# Designing a minibinder for a CinA C-terminal domain

Target, a CinA C-terminal domain-containing protein from Propionibacteriaceae: MIRGADGAAESAGLDEVPSPAAARLIGLLCAGGWTLATCESLTGGGIGATLTSVPGASTVFRGGLITYASDLKASLAGVDADFIAEHGVINGRTAQEMAIGAASSCRADIGLSCTGVAGPDGEDGEAPGTVWLGLALPTGWDDRIRGRLLRLHGERGQIRAQTISSALAWLSECLGEAPRATDKTS

Starting binder, 65 residues: MTPDELFEILQEIPEKYKDADTIEIQYFDKKGFERVSIYPPGSPYYKVILIDLATGEQKEREKRR

Predicted complex (target, then binder):
């Protein structure tokens, strides 16, 4: 039951202000000369949508896959189908393979992925808020394949929003650590 | 070790560290190890587990954030 004095305010509420996190990431990608692709599941394309809200994103963002159904993770992103059948899709290896698949399929230097449980119900024995991010950094990086488990809280929309913001921030953090790609373990 | 063997080791870590709000995995193929970083909420410290890719041996450390 939404009252609007004239309804124009609610329509105007669809004005997009580019995400500062997305703008920062686009800037880092431009400076590095790297292209990016995504493979999204629980976020439904929200990472891509957030990136494309930034003017100039097309110079670095190539596109992405929305592998919402589990079998699409195999057929589109190249995740190992036998592995999915045995272990499900809410795990670090699936996220990492999704990221690799995004970069390969879209011919990008970097792949960024997410797979997880937005809720309200659990999935594959995992609670809502269990999210794996995957990352495939450019060839030549020592630790180019990365995973990150997040234990997020809140409603479905909050978990999806936190996943999007966390994915963008994580990649920006990794790119700001370019010397760390050659980091010695100590 | 095989990729499946590595996965089995790695999948046990989230179950062991249920109180961590973030776990990061970094794969150092050329150096022959996997690094797992486990971040408890609100702690100035985190745990690092290094997994030897040839043998599966694990070494643990605590580091300051």
């Amino acid at each position: 039951m939404i009252r609007g004095a004239d309804g124009a305010a609610e329509s105007a509420g669809l004005d997009e202000v580019p995400s500062p996190a997305a703008a920062r990431l686009i800037g880092l990608l431009c400076a590095g000369g790297w292209t990016l692709a995504t493979c999204e599941s629980l976020t439904g394309g929200g990472i891509g949508a957030t990136l494309t809200s930034v003017p100039g994103a097309s110079t670095v963002f190539r596109g992405g896959l929305i592998t919402y159904a589990s079998d699409l993770k195999a057929s589109l992103a190249g995740v190992d189908a036998d592995f999915i059948a045995e272990h499900g899709v809410i795990n670090g290896r699936t996220a990492q393979e999704m990221a690799i698949g995004a970069a390969s399929s879209c011919r990008a230097d970097i792949g960024l992925s997410c797979t997880g449980v937005a809720g309200p119900d659990g999935e594959d024995g995992e609670a809502p808020g269990t999210v794996w991010l995957g990352l495939a950094l450019p060839t030549g990086w020592d630790d180019r394949i990365r995973g990150r488990l997040l234990r997020l809280h809140g409603e479905r929309g909050q978990i999806r929003a936190q996943t999007i913001s966390s994915a963008l921030a994580w990649l920006s953090e990794c790119l700001g650590e370019a010397p760390r790609a050659t980091d010695k373990t100590s | 070790m095989t990729p499946d063997e590595l996965f089995e080791i790695l999948q046990e870590i989230p179950e062991k560290y249920k109180d961590a709000d973030t776990i990061e995995i970094q794969y150092f193929d050329k150096k022959g190890f996997e690094r797992v970083s486990i971040y408890p909420p609100g702690s100035p410290y985190y745990k690092v587990i290094l997994i030897d890719l040839a043998t599966g041996e694990q070494k643990e450390r605590e580091k300051r954030r």

The binder's first strand pairs with the target's strand from Ile145 to Arg151, beside a loop carrying Asp142 and Asp143. Its helix meets the target's Phe83, His87, Asn91 and Arg93. Below, mutated residues are the binder's, and all residues numbered above 65 are the target's. Every structure and outcome here is computed, not measured.

## The helix and the paired strand

Problem: Phe7 packs against Phe83, His87, Asn91 and Arg93. With proline in its place, would binding be weaker or stronger?

Solution: Far weaker, the prediction says. Pro7 makes no lasting contact, the binder shifts, and Asp4 loses its salt bridge to Arg93. Proline probably both empties the patch and disturbs the helix. The starting design stays.

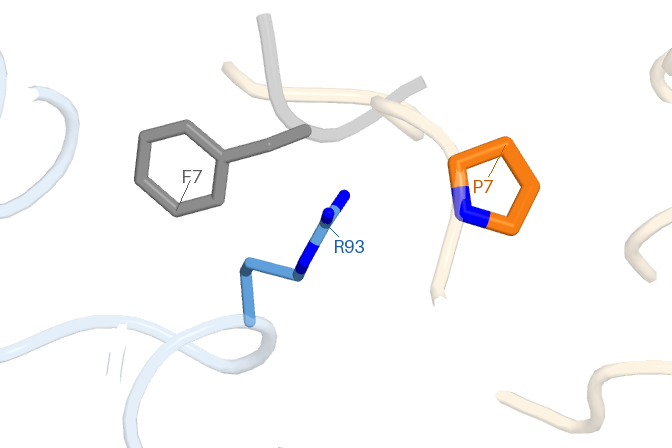
Proline in place of Phe7 near Arg93, with the old binder overlaid on the candidate; old side chains are gray, new ones orange and target residues blue. Only one of the repeated predictions is pictured each time, with dashes for its possible hydrogen bonds; some don't hold up in repeat predictions, and the text doesn't count them.

Problem: Lys18 hydrogen-bonds through its backbone to Arg151, Gln26 contacts Asp143 and Arg146, and Tyr27 pairs with Ile145. What follows from proline, arginine and phenylalanine in their respective places?

Solution: Predicted binding strengthens, and all three mutations are carried forward. Pro18 keeps the backbone bond, while Phe27 only grazes the target. Arg26 forms salt bridges with Asp143 and Glu177, which may outweigh its closeness to the positive Arg146, though its effect is not isolated.

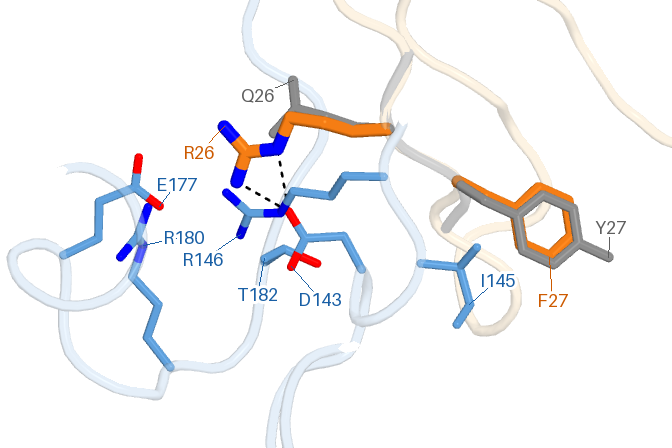
Arginine at 26 and phenylalanine at 27, with Asp143, Ile145, Arg146 and Glu177.

Problem: Thr22 rests against Arg148, Glu24 forms a salt bridge with it, and Lys31 brushes Asp183. Does affinity gain from proline at 22, alanine at 24 and aspartate at 31?

Solution: No, predicted affinity falls sharply, and the binder cannot be placed with confidence. Proline suits strands poorly and alanine removes a charge pair, so either could contribute.

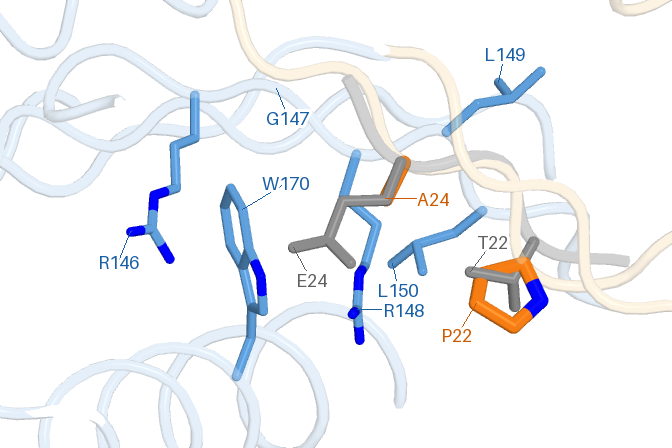
Proline at 22 and alanine at 24, with target residues Arg146 to Leu150.

## The strand's ends and neighboring loops

Problem: Phe28 packs against Asp143, while Lys30 and Arg61 have no steady partner. Do lysine at 28, threonine at 30 and glutamine at 61 damage the interface?

Solution: Yes, modelled binding suffers badly. Lys28 gains a salt bridge to Asp143, but Pro18 loses its bond to Arg151. The new charge pair may be a poor substitute for hydrophobic packing, although the other mutations cloud the cause.

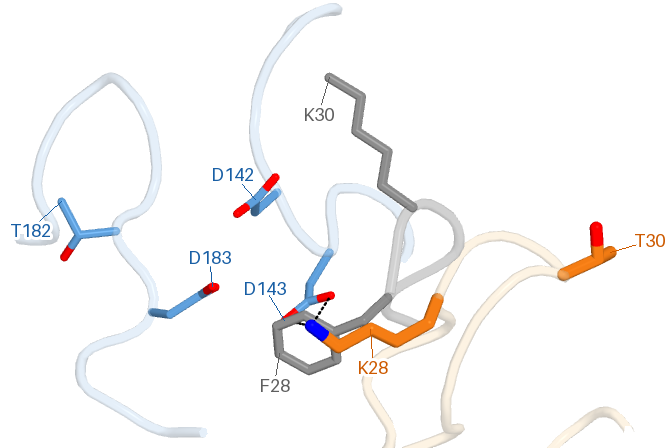
Lysine at 28 and threonine at 30, with Asp142, Asp143 and Asp183.

Problem: Asp21 pairs backbone to backbone with Arg151. Would phenylalanine there, plus aspartate in place of Phe28 against Asp143, weaken or strengthen binding?

Solution: It is predicted to be much weaker. Phe21 loses the pairing, Asp28 sits near the like-charged Asp143, and Arg26 loses its salt bridge to that residue. Both ends of the strand plausibly suffer.

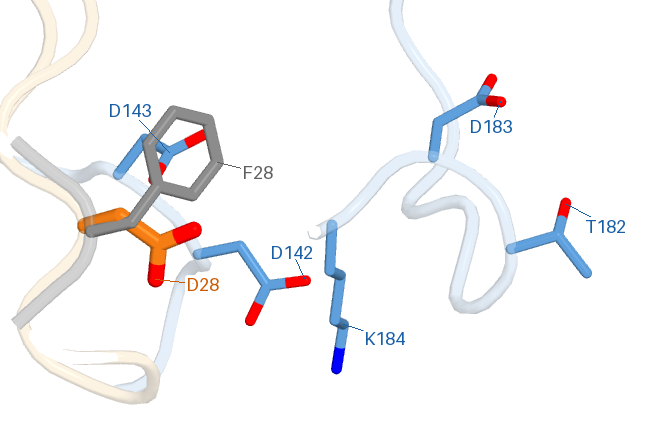
Aspartate in place of Phe28, with Asp142, Asp143 and Lys184.

Problem: Tyr17 bonds through its backbone to Arg151; Asp29 and Arg35 make no steady contact. What effect do asparagine at 17, histidine at 29 and glutamate at 35 have?

Solution: Essentially none on computed binding, so the best design so far stands. Asn17 keeps the bond, which needs no particular side chain, and the others still lack partners.

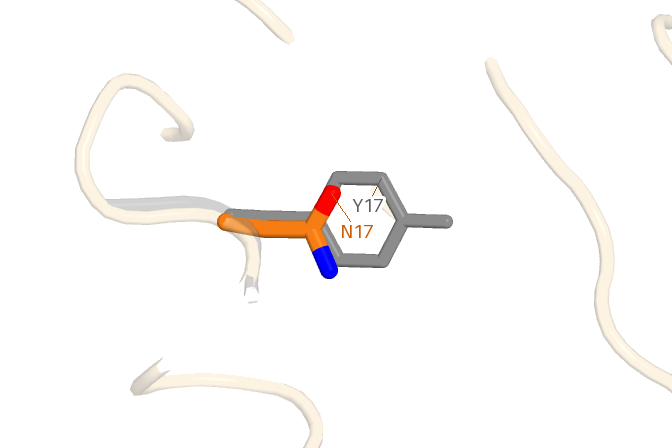
Asparagine in place of Tyr17, with no target residue near enough to draw.

Problem: Phe27 grazes Asp142, Asp143 and Ile145, Phe28 packs against Asp143, and Arg61 is free. Do glutamine at 27, isoleucine at 28 and glutamine at 61 raise affinity?

Solution: No, predicted affinity is about unchanged, and the candidate is set aside. Gln27 pairs with Ile145 and packs against it, perhaps offsetting Ile28's faint contact with Asp143. Gln61 is tolerated here, making it a less likely cause of the earlier loss.

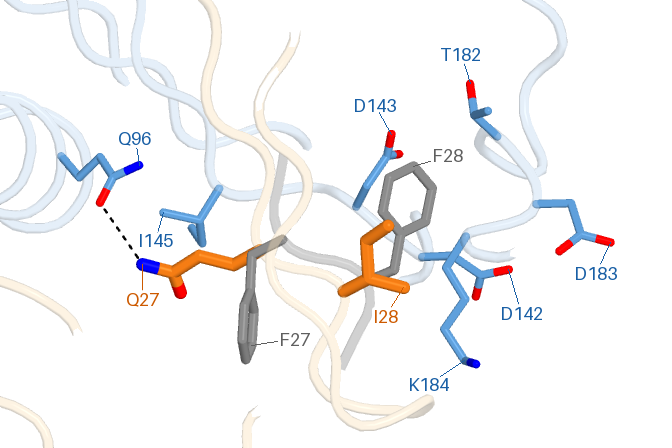
Glutamine at 27 and isoleucine at 28, with Gln96, Asp143 and Ile145.

## The helix and the outer positions

Problem: Pro14 packs against Leu149 and bonds through its backbone to Arg151. Does valine in its place harm the interface?

Solution: No, it is predicted to benefit binding, and Val14 is kept. It retains the bond and packs against Trp132, while Asp4 regains a salt bridge to Arg93. The branched hydrophobic side chain probably fits well against the tryptophan ring.

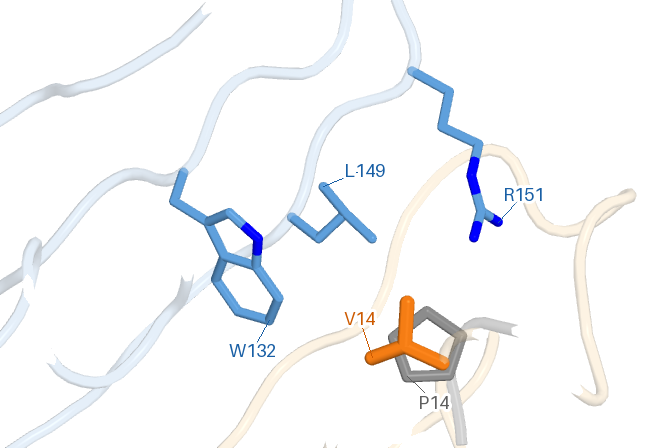
Valine in place of Pro14, with Trp132, Leu149 and Arg151.

Problem: Phe7 lies against Phe83, His87 and Asn91, and Lys31 brushes Asp142. Would tyrosine at 7 and proline at 31 bind more weakly or more strongly?

Solution: Neither; the predictions are roughly equal, and nothing is adopted. Tyr7 keeps the same partners, suggesting that either ring serves. Pro31 skims Lys184, and Asp4 trades Arg93 for a hydrogen bond to His87.

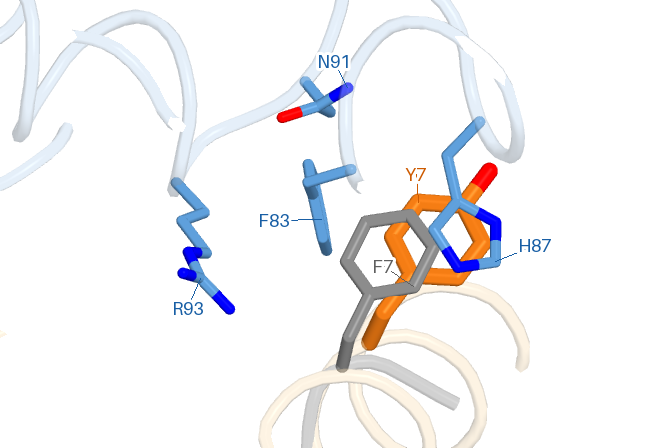
Tyrosine in place of Phe7, with Phe83, His87, Asn91 and Arg93.

Problem: Tyr17 bonds to Arg151, and Phe28 packs against Asp143. What results from asparagine at 17 with tyrosine at 28?

Solution: Modelled binding becomes far weaker. The binder shifts, and neither residue holds a steady contact. Since Asn17 was tolerated in an earlier design, suspicion falls on Tyr28's added hydroxyl, but the combination could be responsible.

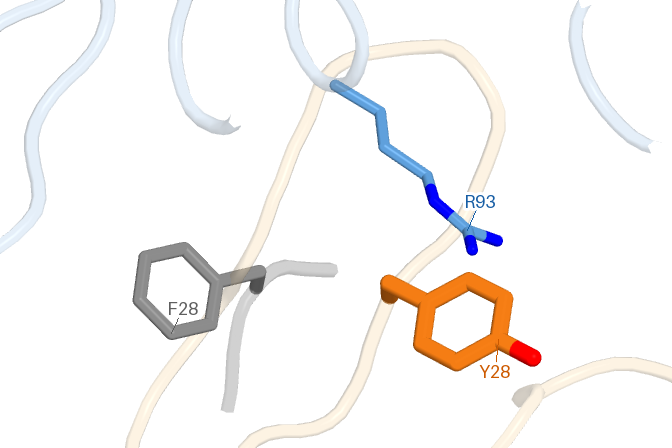
Tyrosine in place of Phe28, with the old binder overlaid on the candidate and Arg93 drawn.

Problem: Neither Glu34 nor Ser43 touches the target steadily. Is there an affinity gain from valine at 34 and aspartate at 43?

Solution: Yes, predicted affinity improves, and both join the best design so far. Neither makes a lasting contact, though Phe7 now reaches Arg93 and Phe28 reaches Asp142. Direct contacts do not explain the gain; valine's preference for strands might help the fold.

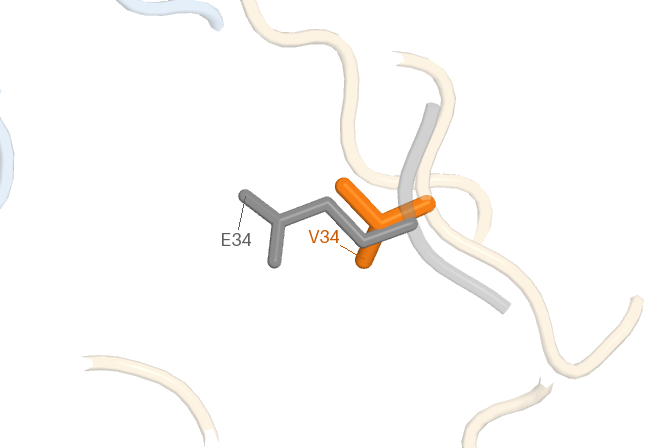
Valine in place of Glu34, with no target residue near enough to draw.

## Side chains along the strand and helix

Problem: Glu24 forms salt bridges with Arg146 and Arg148 and a hydrogen bond with Trp170. Arg26 bridges to Asp143 and Glu177, and Lys31 to Asp142. Do methionine at 24, serine at 26 and arginine at 31 hurt the interface?

Solution: Yes, computed binding suffers. Arg31 preserves its salt bridge, but Met24 merely packs against Arg148, and Ser26 contacts Asp143 without a charge. The charge pairs lost at 24 and 26 are the likely cause.

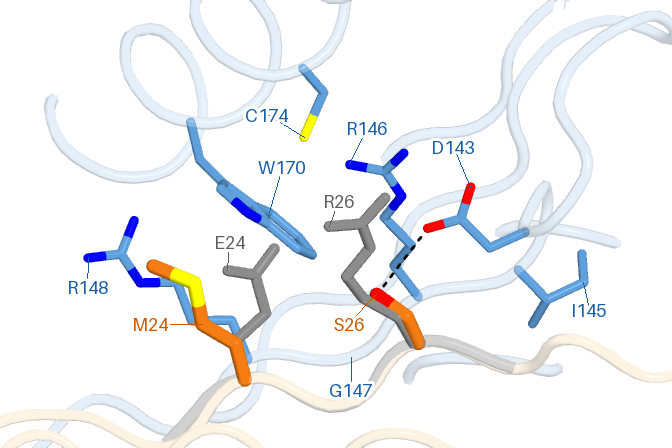
Methionine at 24 and serine at 26, with Asp143, Arg146, Arg148 and Trp170.

Problem: Asp4 bridges to Arg93, Phe27 contacts Gln96 and Ile145, and Leu50 packs against Lys184. Would glutamate at 4, methionine at 27 and isoleucine at 50 loosen or tighten binding?

Solution: Predicted binding is about level, so they are not kept. Glu4 exchanges Arg93 for His87 and nears the like-charged Glu86, while Ile50 packs against Lys184 and Thr185. Met27 still pairs with Ile145, suggesting that position 27 accepts varied side chains.

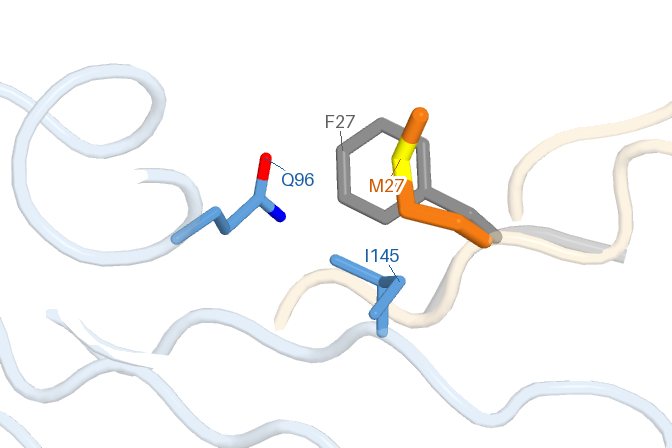
Methionine in place of Phe27, with Gln96 and Ile145.

Problem: Ala20 and Asp21 bond through their backbones to Arg151, and Phe33 packs against Lys184. What do glycine at 20, methionine at 21 and tyrosine at 33 do?

Solution: Binding weakens in the prediction. Positions 18, 20 and 21 lose their bonds to Arg151, and Tyr33 has no steady partner. Flexible glycine or the loss of aspartate may unsettle the turn into the strand.

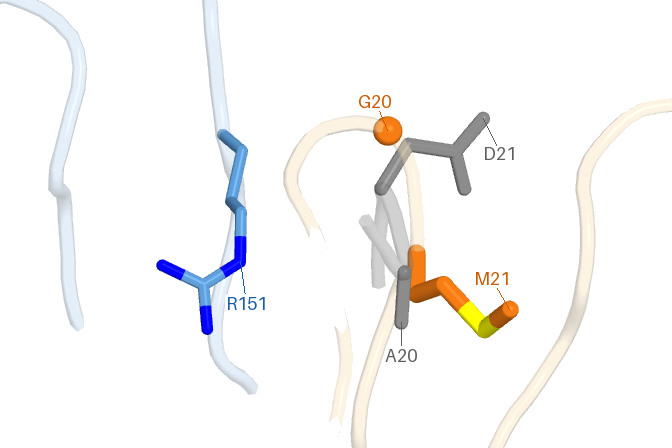
Glycine at 20 and methionine at 21, with Arg151.

Problem: Phe7 packs against Phe83, His87, Asn91 and Arg93. Does leucine in its place increase affinity?

Solution: No, it reduces predicted affinity. Leu7 reaches only Phe83 and His87, and Asp4's salt bridge disappears. Leucine apparently covers this patch less well than an aromatic ring.

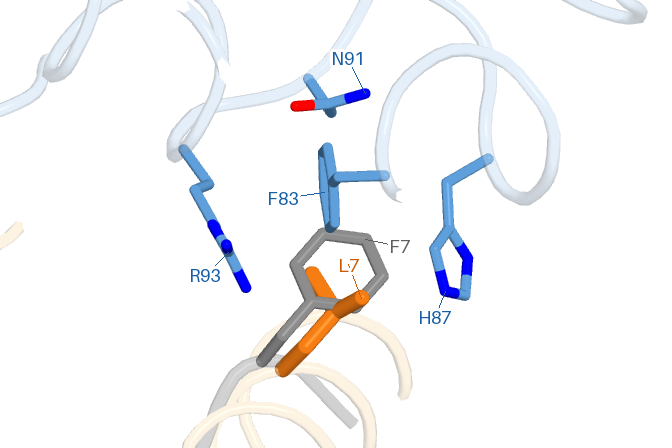
Leucine in place of Phe7, with Phe83, His87, Asn91 and Arg93.

## What the target wants

The best design carries Val14, Pro18, Arg26, Phe27, Val34 and Asp43. It is predicted to bind far better than the start, with a confidently modelled interface.

Final sequence: MTPDELFEILQEIVEKYPDADTIEIRFFDKKGFVRVSIYPPGDPYYKVILIDLATGEQKEREKRR

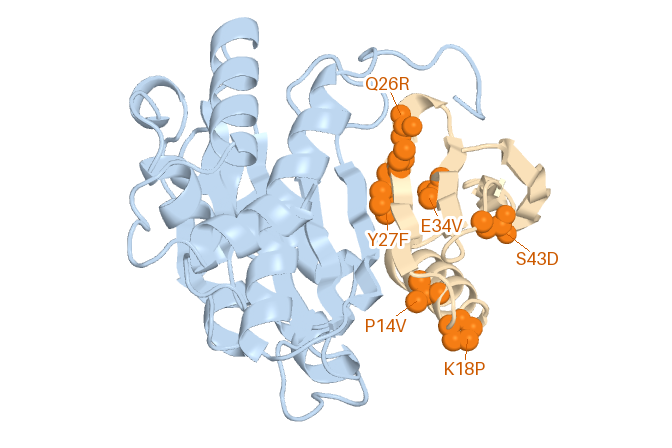
The final complex, with the target pale blue, the binder pale orange and changed side chains as orange spheres.

The predictions favor a binder strand paired with the target's Ile145 to Arg151, entered through a loop whose backbone holds Arg151. Along that strand they favor complementary charges: Glu24 facing Arg146 and Arg148, and Arg26 facing Asp143 and Glu177. The helix does best with an aromatic ring at 7, against Phe83 and His87, and valine at 14, against Trp132. Position 27 is permissive, while 28 appears to prefer nonpolar phenylalanine or isoleucine.

The predictions disfavor proline or leucine at 7. Less certainly, because these mutations came in groups, they also disfavor proline at 22, bulky hydrophobic residues at 21, charged side chains or tyrosine at 28, and removing the charges at 24 and 26.